Mutations in a minibinder designed against EthR

The target, the HTH-type transcriptional regulator EthR from Actinomycetes: MHGQHVSEHAPDQQAVPALRRRGDKHRQAILQAVRELLQERPFAELSVSTISNRAGVARSGFYFYFDSKYAVLAQILAEAAEELEELTHYFAPRQPGESPQQFAKRMVGSAAVVYAHNDPVMMACNAARHTDIEIREILERQFDVVLREIVGVVEAEMRAGTANPISDDLPTLIRTLAGTTALVLTGDPLLVGRDSDPDRRVRVLEQMWLTALWGGAPKA

The starting design, a 90-residue minibinder: GFQEQLEAFQAQAEELRAKHKALINTKDREAKKALKKEMLEFKADIWAVQTDVDNAPPTPENQRIVDEMVDTAKDIQFLEGEVFFSLFFQ

The site ran along EthR's helices and the neighbouring loops. It offered nonpolar side chains such as I76, A80, L84, L87, V113, V121 and M122, the rings of Y90 and H117, and polar groups such as E83, Q95 and D119. The starting binder met this surface mainly through helix 3, from Q77 to F89, while its helix 2 rested K43 on target Y90 and T51 on target Q95.

Every structure and binding outcome here came from computation, not experiment. Each trial mutated the current lead, the best design up to that point, which at first was the starting design.

Trial 1. F85->L left the binder with weaker predicted binding. On helix 3, F85 had lain against target H117 and D119. Leucine is still hydrophobic but lacks the flat aromatic face, which may have suited the histidine ring in this arrangement. The variant could not be placed reliably on EthR, and it was set aside.

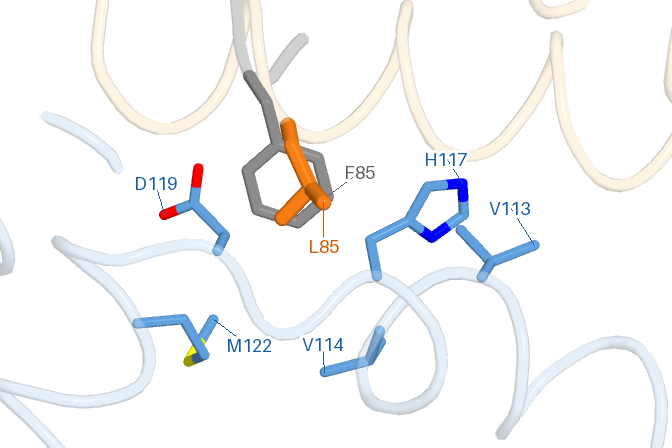
F85->L, with the old side chain in gray, the new one in orange, and target V113, V114, H117, D119 and M122 in blue. These views use one predicted model apiece and draw its polar contacts as dashes; only those that persist from model to model count as bonds in the text.

Trial 2. The likely effect of Q50->E was that binding, as modelled, got weaker. Q50, on helix 2, had no lasting contact with the target, and the variant's placement was uncertain, so contacts did not explain the result. The swap kept the side chain's size while adding a negative charge. Glutamine stayed.

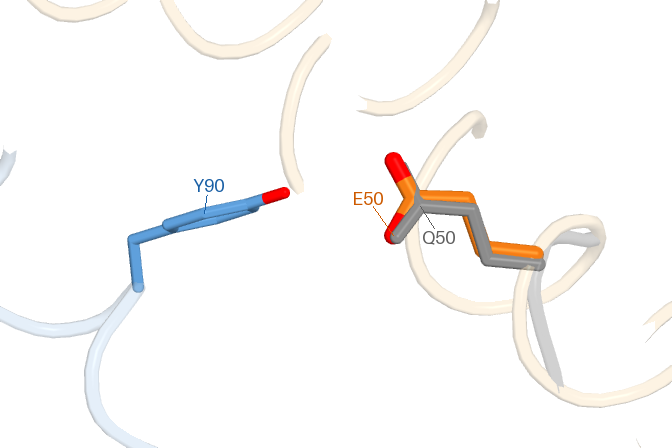
Q50->E near target Y90, with the variant laid onto the earlier design's pose.

Trial 3. The F78->I variant was expected to bind far less tightly than the current lead. F78 had packed against target H117 from helix 3, and without it no dependable binding mode emerged. Isoleucine has no ring and branches close to the backbone, so it probably could not cover the same surface. F78 was retained.

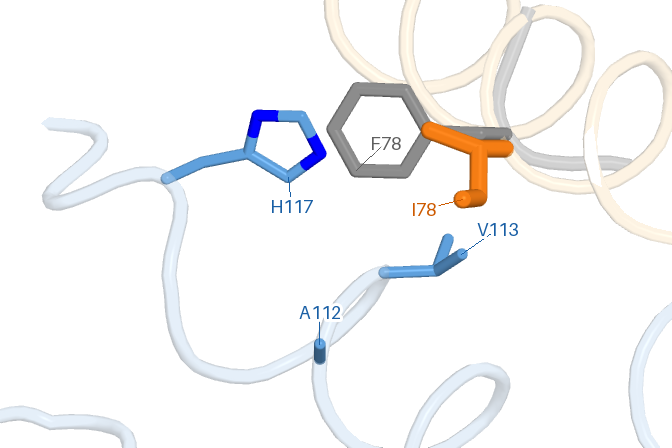
F78->I beside target A112, V113 and H117.

Trial 4. W47->L made the design a weaker binder in the predictions. W47, on helix 2, had no consistent partner on EthR, and the leucine variant found no clear position. The contacts offered no reason why a smaller hydrophobic residue should do worse. The mutation was dropped.

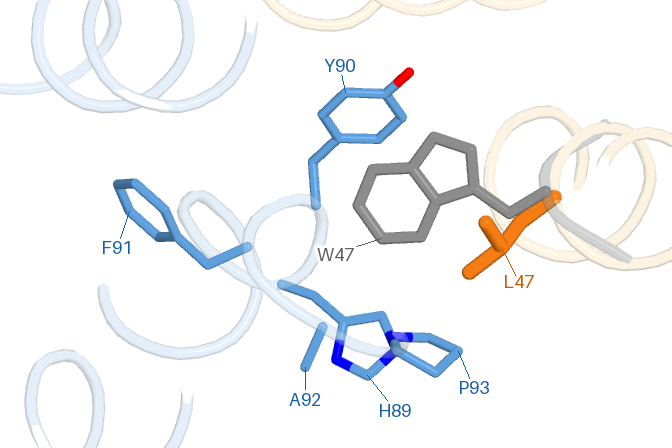
W47->L overlaid on the earlier pose, near target H89 through P93.

Trial 5. The predicted effect of W47->K was that binding weakened. A flexible, positively charged chain replaced the large ring, and the modelled complex became uncertain. Since leucine had also fallen short, loss of the ring was a simpler inference than trouble with the charge, though no contact confirmed it. The current lead was unchanged.

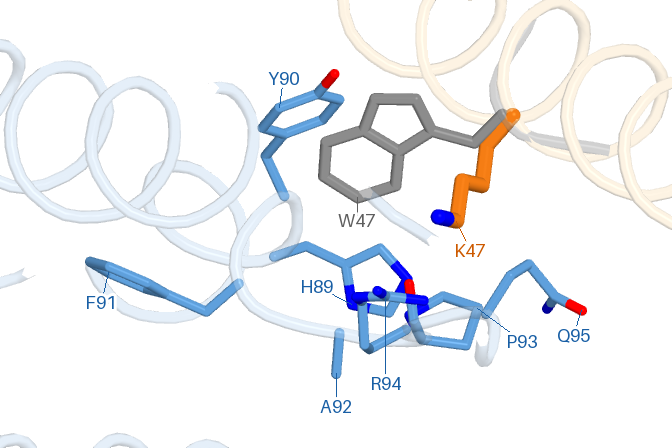
W47->K overlaid on the earlier pose, near target H89 through Q95.

Trial 6. The variant with K36->T, Q63->D and Q77->Y was expected to bind far less tightly than the current lead. Binder K36 had only grazed target E83 and E86, as Q63 had target Q102, whereas Q77 had packed against target Y90 and V113. Tyrosine may have crowded that spot, but the variant had no trustworthy pose, and any of the mutations could have contributed. None was kept.

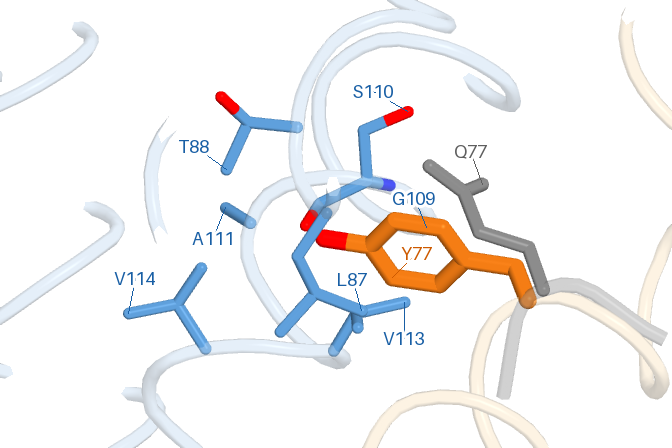
Q77->Y superimposed on the earlier pose, among target residues including L87, S110 and V113.

Trial 7. E80->D with F84->A left a far weaker predicted binder. Both helix 3 residues had touched target L87, and F84 had also covered target E83 and L84. Shortening them together probably removed much of the packing over this leucine patch, although their shares could not be separated. The variant lacked a well-defined placement and was discarded.

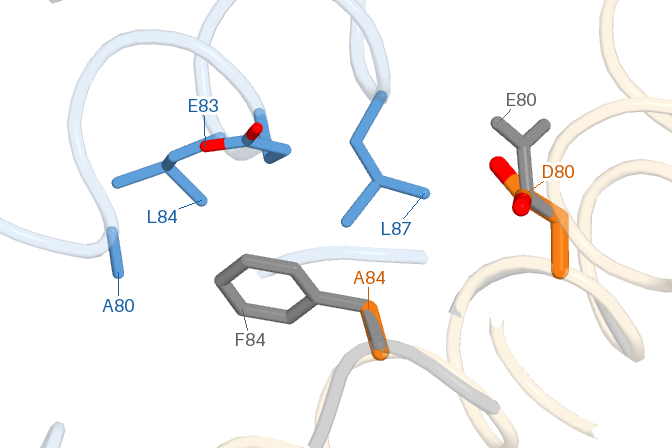
F84->A and E80->D laid onto the earlier pose, with target A80, E83, L84 and L87.

Trial 8. The expected effect of W47->R, Q63->K and E82->Q was that binding weakened. Of the original residues, only E82 had been firmly in contact, against target H117. Each mutation made the binder more positive, but with no reliable pose the cost could not be traced to charge or to any one position. The current lead remained.

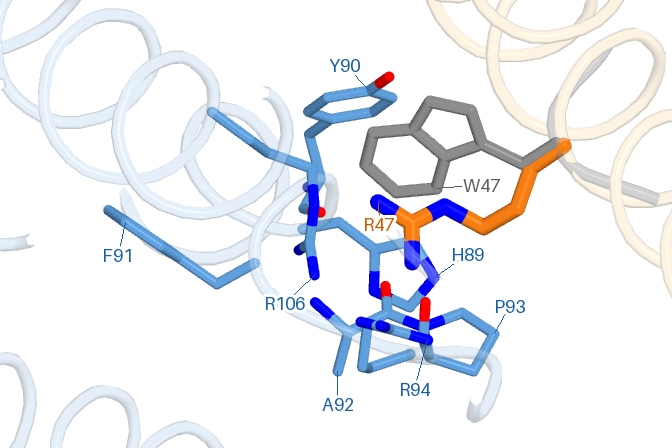
W47->R overlaid on the earlier pose, near target H89 through R94 and R106.

Trial 9. The variant with Q50->W, Q77->Y and F85->M was predicted to bind far less tightly than the current lead. It added bulk at Q50, which had no regular partner, enlarged Q77 beside target Y90 and V113, and removed the ring next to target H117 and D119. Its placement was unclear, and it was rejected. Q77->Y had now appeared in two large setbacks, which was suggestive, though neither isolated it.

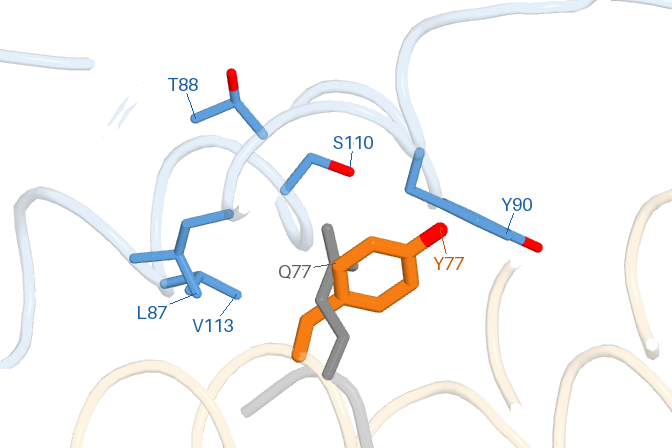
Q77->Y superimposed on the earlier pose, with target L87, T88, Y90, S110 and V113.

Trial 10. W47->Y left the design a weaker binder by prediction. Tyrosine preserved aromatic character, yet this variant also failed to settle convincingly on EthR. Together with leucine and lysine, it suggested that tryptophan's particular size or shape mattered in the starting design, for reasons the contacts did not reveal. W47 stayed.

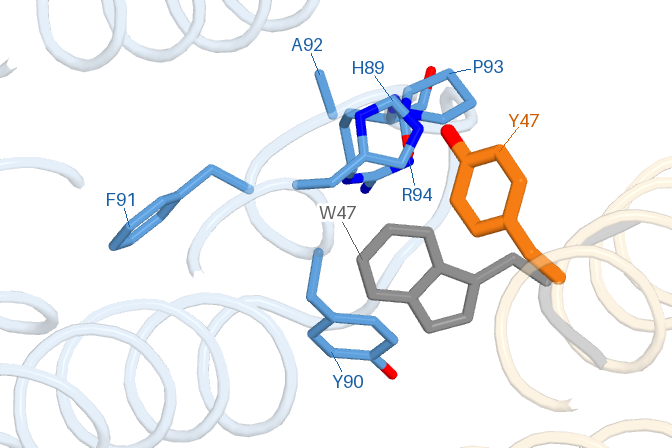
W47->Y overlaid on the earlier pose, near target H89 through R94.

Trial 11. The computed effect of G81->Q was that binding got much weaker. G81 sat on the target-facing side of helix 3, just brushing target V113 and H117. Glycine's lack of a side chain lets helices approach closely, so glutamine may have wedged the surfaces apart. There was no credible pose to confirm this, and glycine was kept.

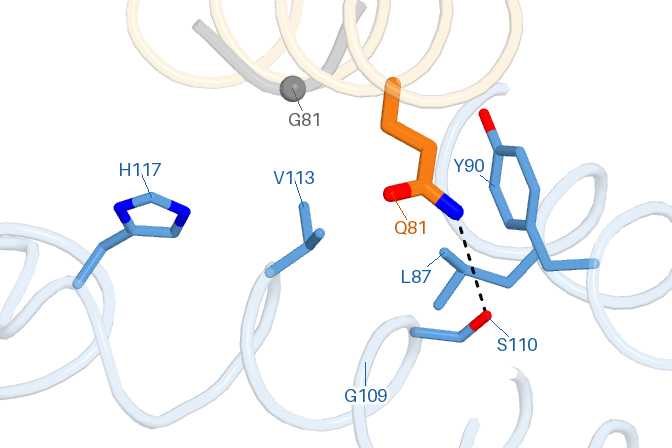
G81->Q among target L87, Y90, G109, S110, V113 and H117.

Trial 12. The variant with D54->V, D67->S and F85->L was expected to bind far more tightly than the current lead. On helix 2, D54 had lacked a stable partner, while V54 packed against the nonpolar ring of target P96. On helix 3, D67 had scarcely reached target Q102, while S67 hydrogen-bonded to it through both backbone and side chain. L85 lay on target V113 instead of H117 and D119. The whole binder shifted: W47 met target P96, Q50 hydrogen-bonded to that proline's backbone, and V66 reached target G97. In exchange, K43 left target Y90, Q77 left target V113, and F78 left target H117. Because F85->L alone had been unfavorable, the gain probably depended on one or both of the other mutations, perhaps through a better fit around the target's P96 loop. All three were carried forward.

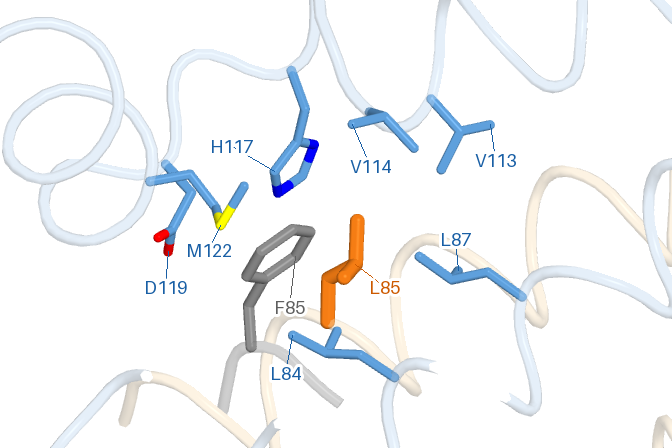
F85->L with target L84, L87, V113, V114, H117, D119 and M122.

Trial 13. F89->Y left the binder with far weaker predicted affinity. At the end of helix 3, F89 had nestled among target I76, D119, V121 and M122. Tyrosine adds only a hydroxyl, but burying that group in a largely nonpolar pocket probably meant crowding or an unsatisfied hydrogen bond. The pose became unreliable, and F89 was retained.

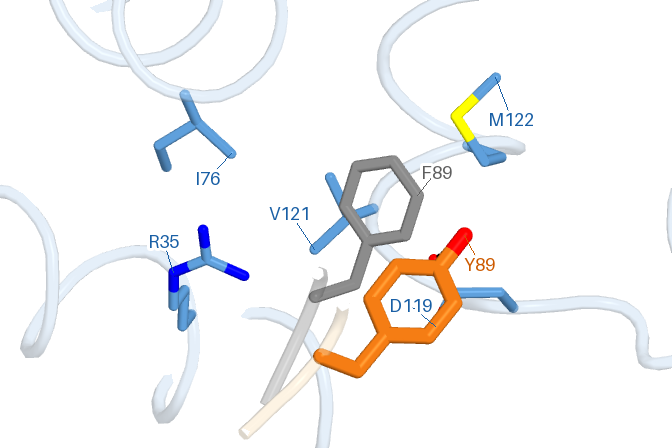
F89->Y with target R35, I76, D119, V121 and M122.

Trial 14. The predicted effect of D71->P, E80->R and F89->W was that binding got far weaker. D71 had hydrogen-bonded to target Q102, E80 had done so to target H89 and Y90, and F89 had occupied its pocket. Proline could have distorted helix 3, arginine reversed a charge, and tryptophan may have been too large. No secure placement emerged to distinguish these possibilities, and all three mutations were dropped.

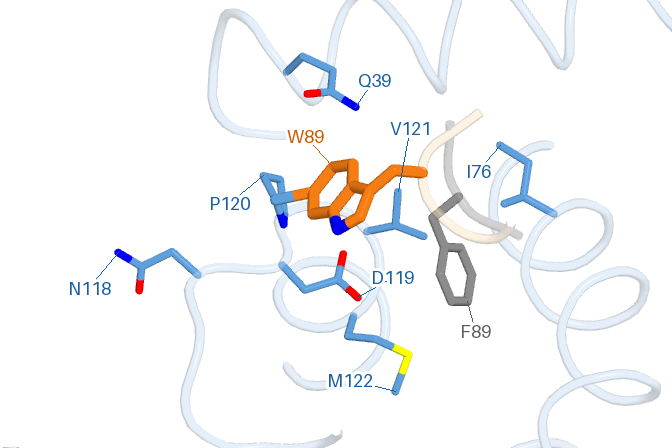
F89->W with target Q39, I76 and N118 through M122.

Trial 15. The K74->T variant was predicted to bind more tightly than the current lead. K74, on helix 3, had packed against target R106, bringing like charges together. Threonine kept that packing and added a hydrogen bond to target Q95, so both reduced repulsion and the new bond may have helped. Elsewhere, W47 gained packing with target P93 and Q50 with target P96, while V54 lost target P96 and both V66 and V70 lost target G97. This variant became the current lead.

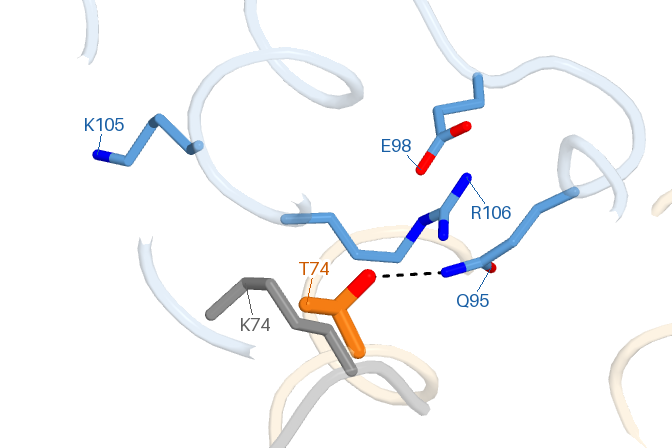
K74->T with target Q95, E98, K105 and R106.

Trial 16. E82->V left the design about as good a binder in the predictions. E82 had touched target V113 from helix 3, and valine touched both that residue and target H117. Binder V54, V66 and V70 picked up target P96, G97 and Q95, respectively, while W47 lost target P93. The extra nonpolar contact brought no clear advantage, so E82 stayed.

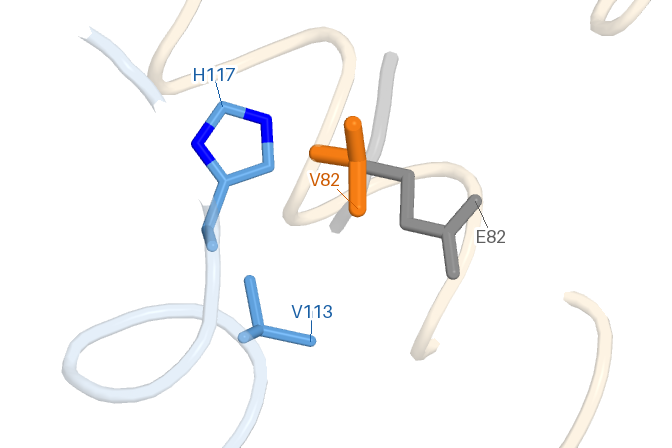
E82->V beside target V113 and H117.

Trial 17. The expected effect of W47->R with F88->V was that binding got stronger. W47 had spread over target P93, Q95 and P96, whereas arginine touched only Q95. V88, on helix 3, kept phenylalanine's contacts with target A80 and E83 but gave up target L84. Binder V54 returned to target P96, and V66 and V70 to target G97. Meanwhile, Q50 and T74 lost their hydrogen bonds to target Q95, and Q50 stopped packing against target P96. Removing the bulky rings may have let the helices settle better, but the contacts did not clearly explain the gain, and neither mutation could be credited alone. Both were carried forward.

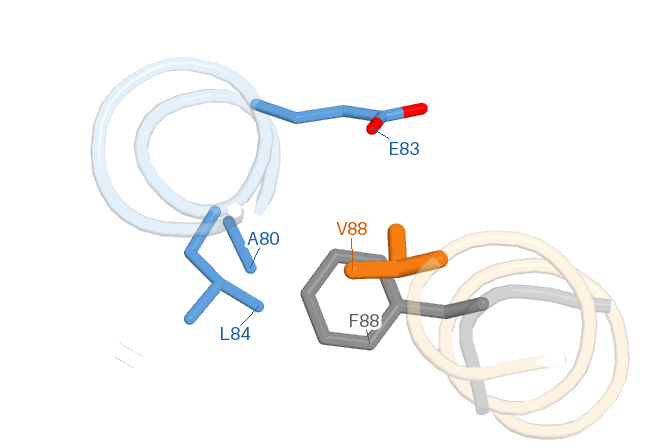
F88->V with target A80, E83 and L84.

Trial 18. The variant with K36->T, L85->R and F89->T was expected to bind less tightly than the current lead. T36 lost lysine's salt bridge to target E86. R85 exchanged packing on target V113 for a hydrogen bond to its backbone and contacts with target A116 and D119. T89 made a backbone hydrogen bond to target Q39 but kept only V121 from the target pocket. As the binder shifted, R47 and V66 lost their hold on the target's P96 loop, while Q50 and V70 made new contacts there. The added polar bonds apparently could not repay the lost packing and salt bridge, and the variant was set aside.

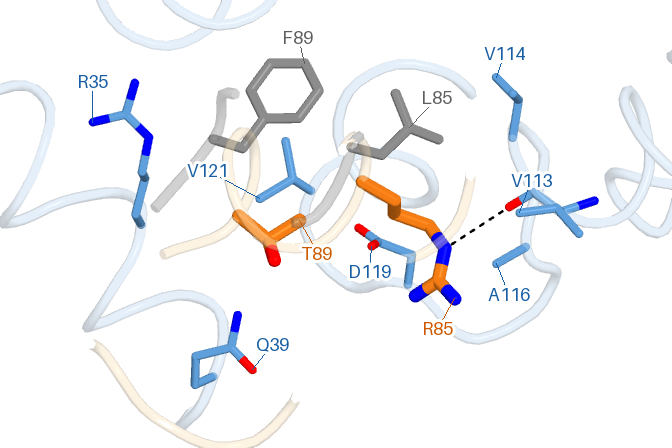
F89->T and L85->R with target R35, Q39, V113, V114, A116, D119 and V121.

The best design overall came from trial 17 and was predicted to bind far more strongly than the start, with a confidently modelled interface. It carried W47->R, D54->V, D67->S, K74->T, F85->L and F88->V.

Its sequence: GFQEQLEAFQAQAEELRAKHKALINTKDREAKKALKKEMLEFKADIRAVQTDVVNAPPTPENQRIVSEMVDTATDIQFLEGEVFLSLVFQ

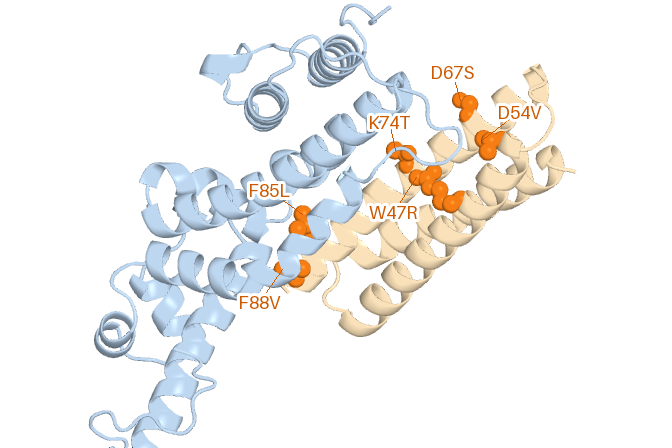
The whole final complex, with EthR in pale blue, the binder in pale orange, and side chains that differ from the start as orange spheres.

The predictions favored a binder that laid a nonpolar helical face along EthR. In the best design, F78 covered target K105, R106, G109, S110 and V113, F84 lay on target L84, E86 and L87, and F89 filled the pocket around target I76, V121 and M122. Phenylalanine appeared to suit all three positions, with single mutations supporting 78 and 89, while glycine was preferred at 81. Smaller hydrophobic residues served at 85 and 88, though only in combination with other mutations, and position 82 accepted glutamate or valine.

Around that face, the favored design placed V54, V66 and V70 against the target's P96 loop, with Q50 bonded to its backbone. It also matched polar partners: S67 and D71 with target Q102, D71 and D75 with target K105, E80 with target Y90, and K36 with target E86. Beside target R106, a small neutral threonine at 74 was preferred to lysine.

The predictions argued against adding a hydroxyl at binder position 89, removing the ring at 78 or adding bulk at 81. Less directly, they disfavored tyrosine at 77, proline within helix 3 and shortened side chains at 80 and 84. These preferences could depend on the rest of the binder, since F85->L and the loss of W47 were each unfavorable in the starting design yet both belonged to the best one.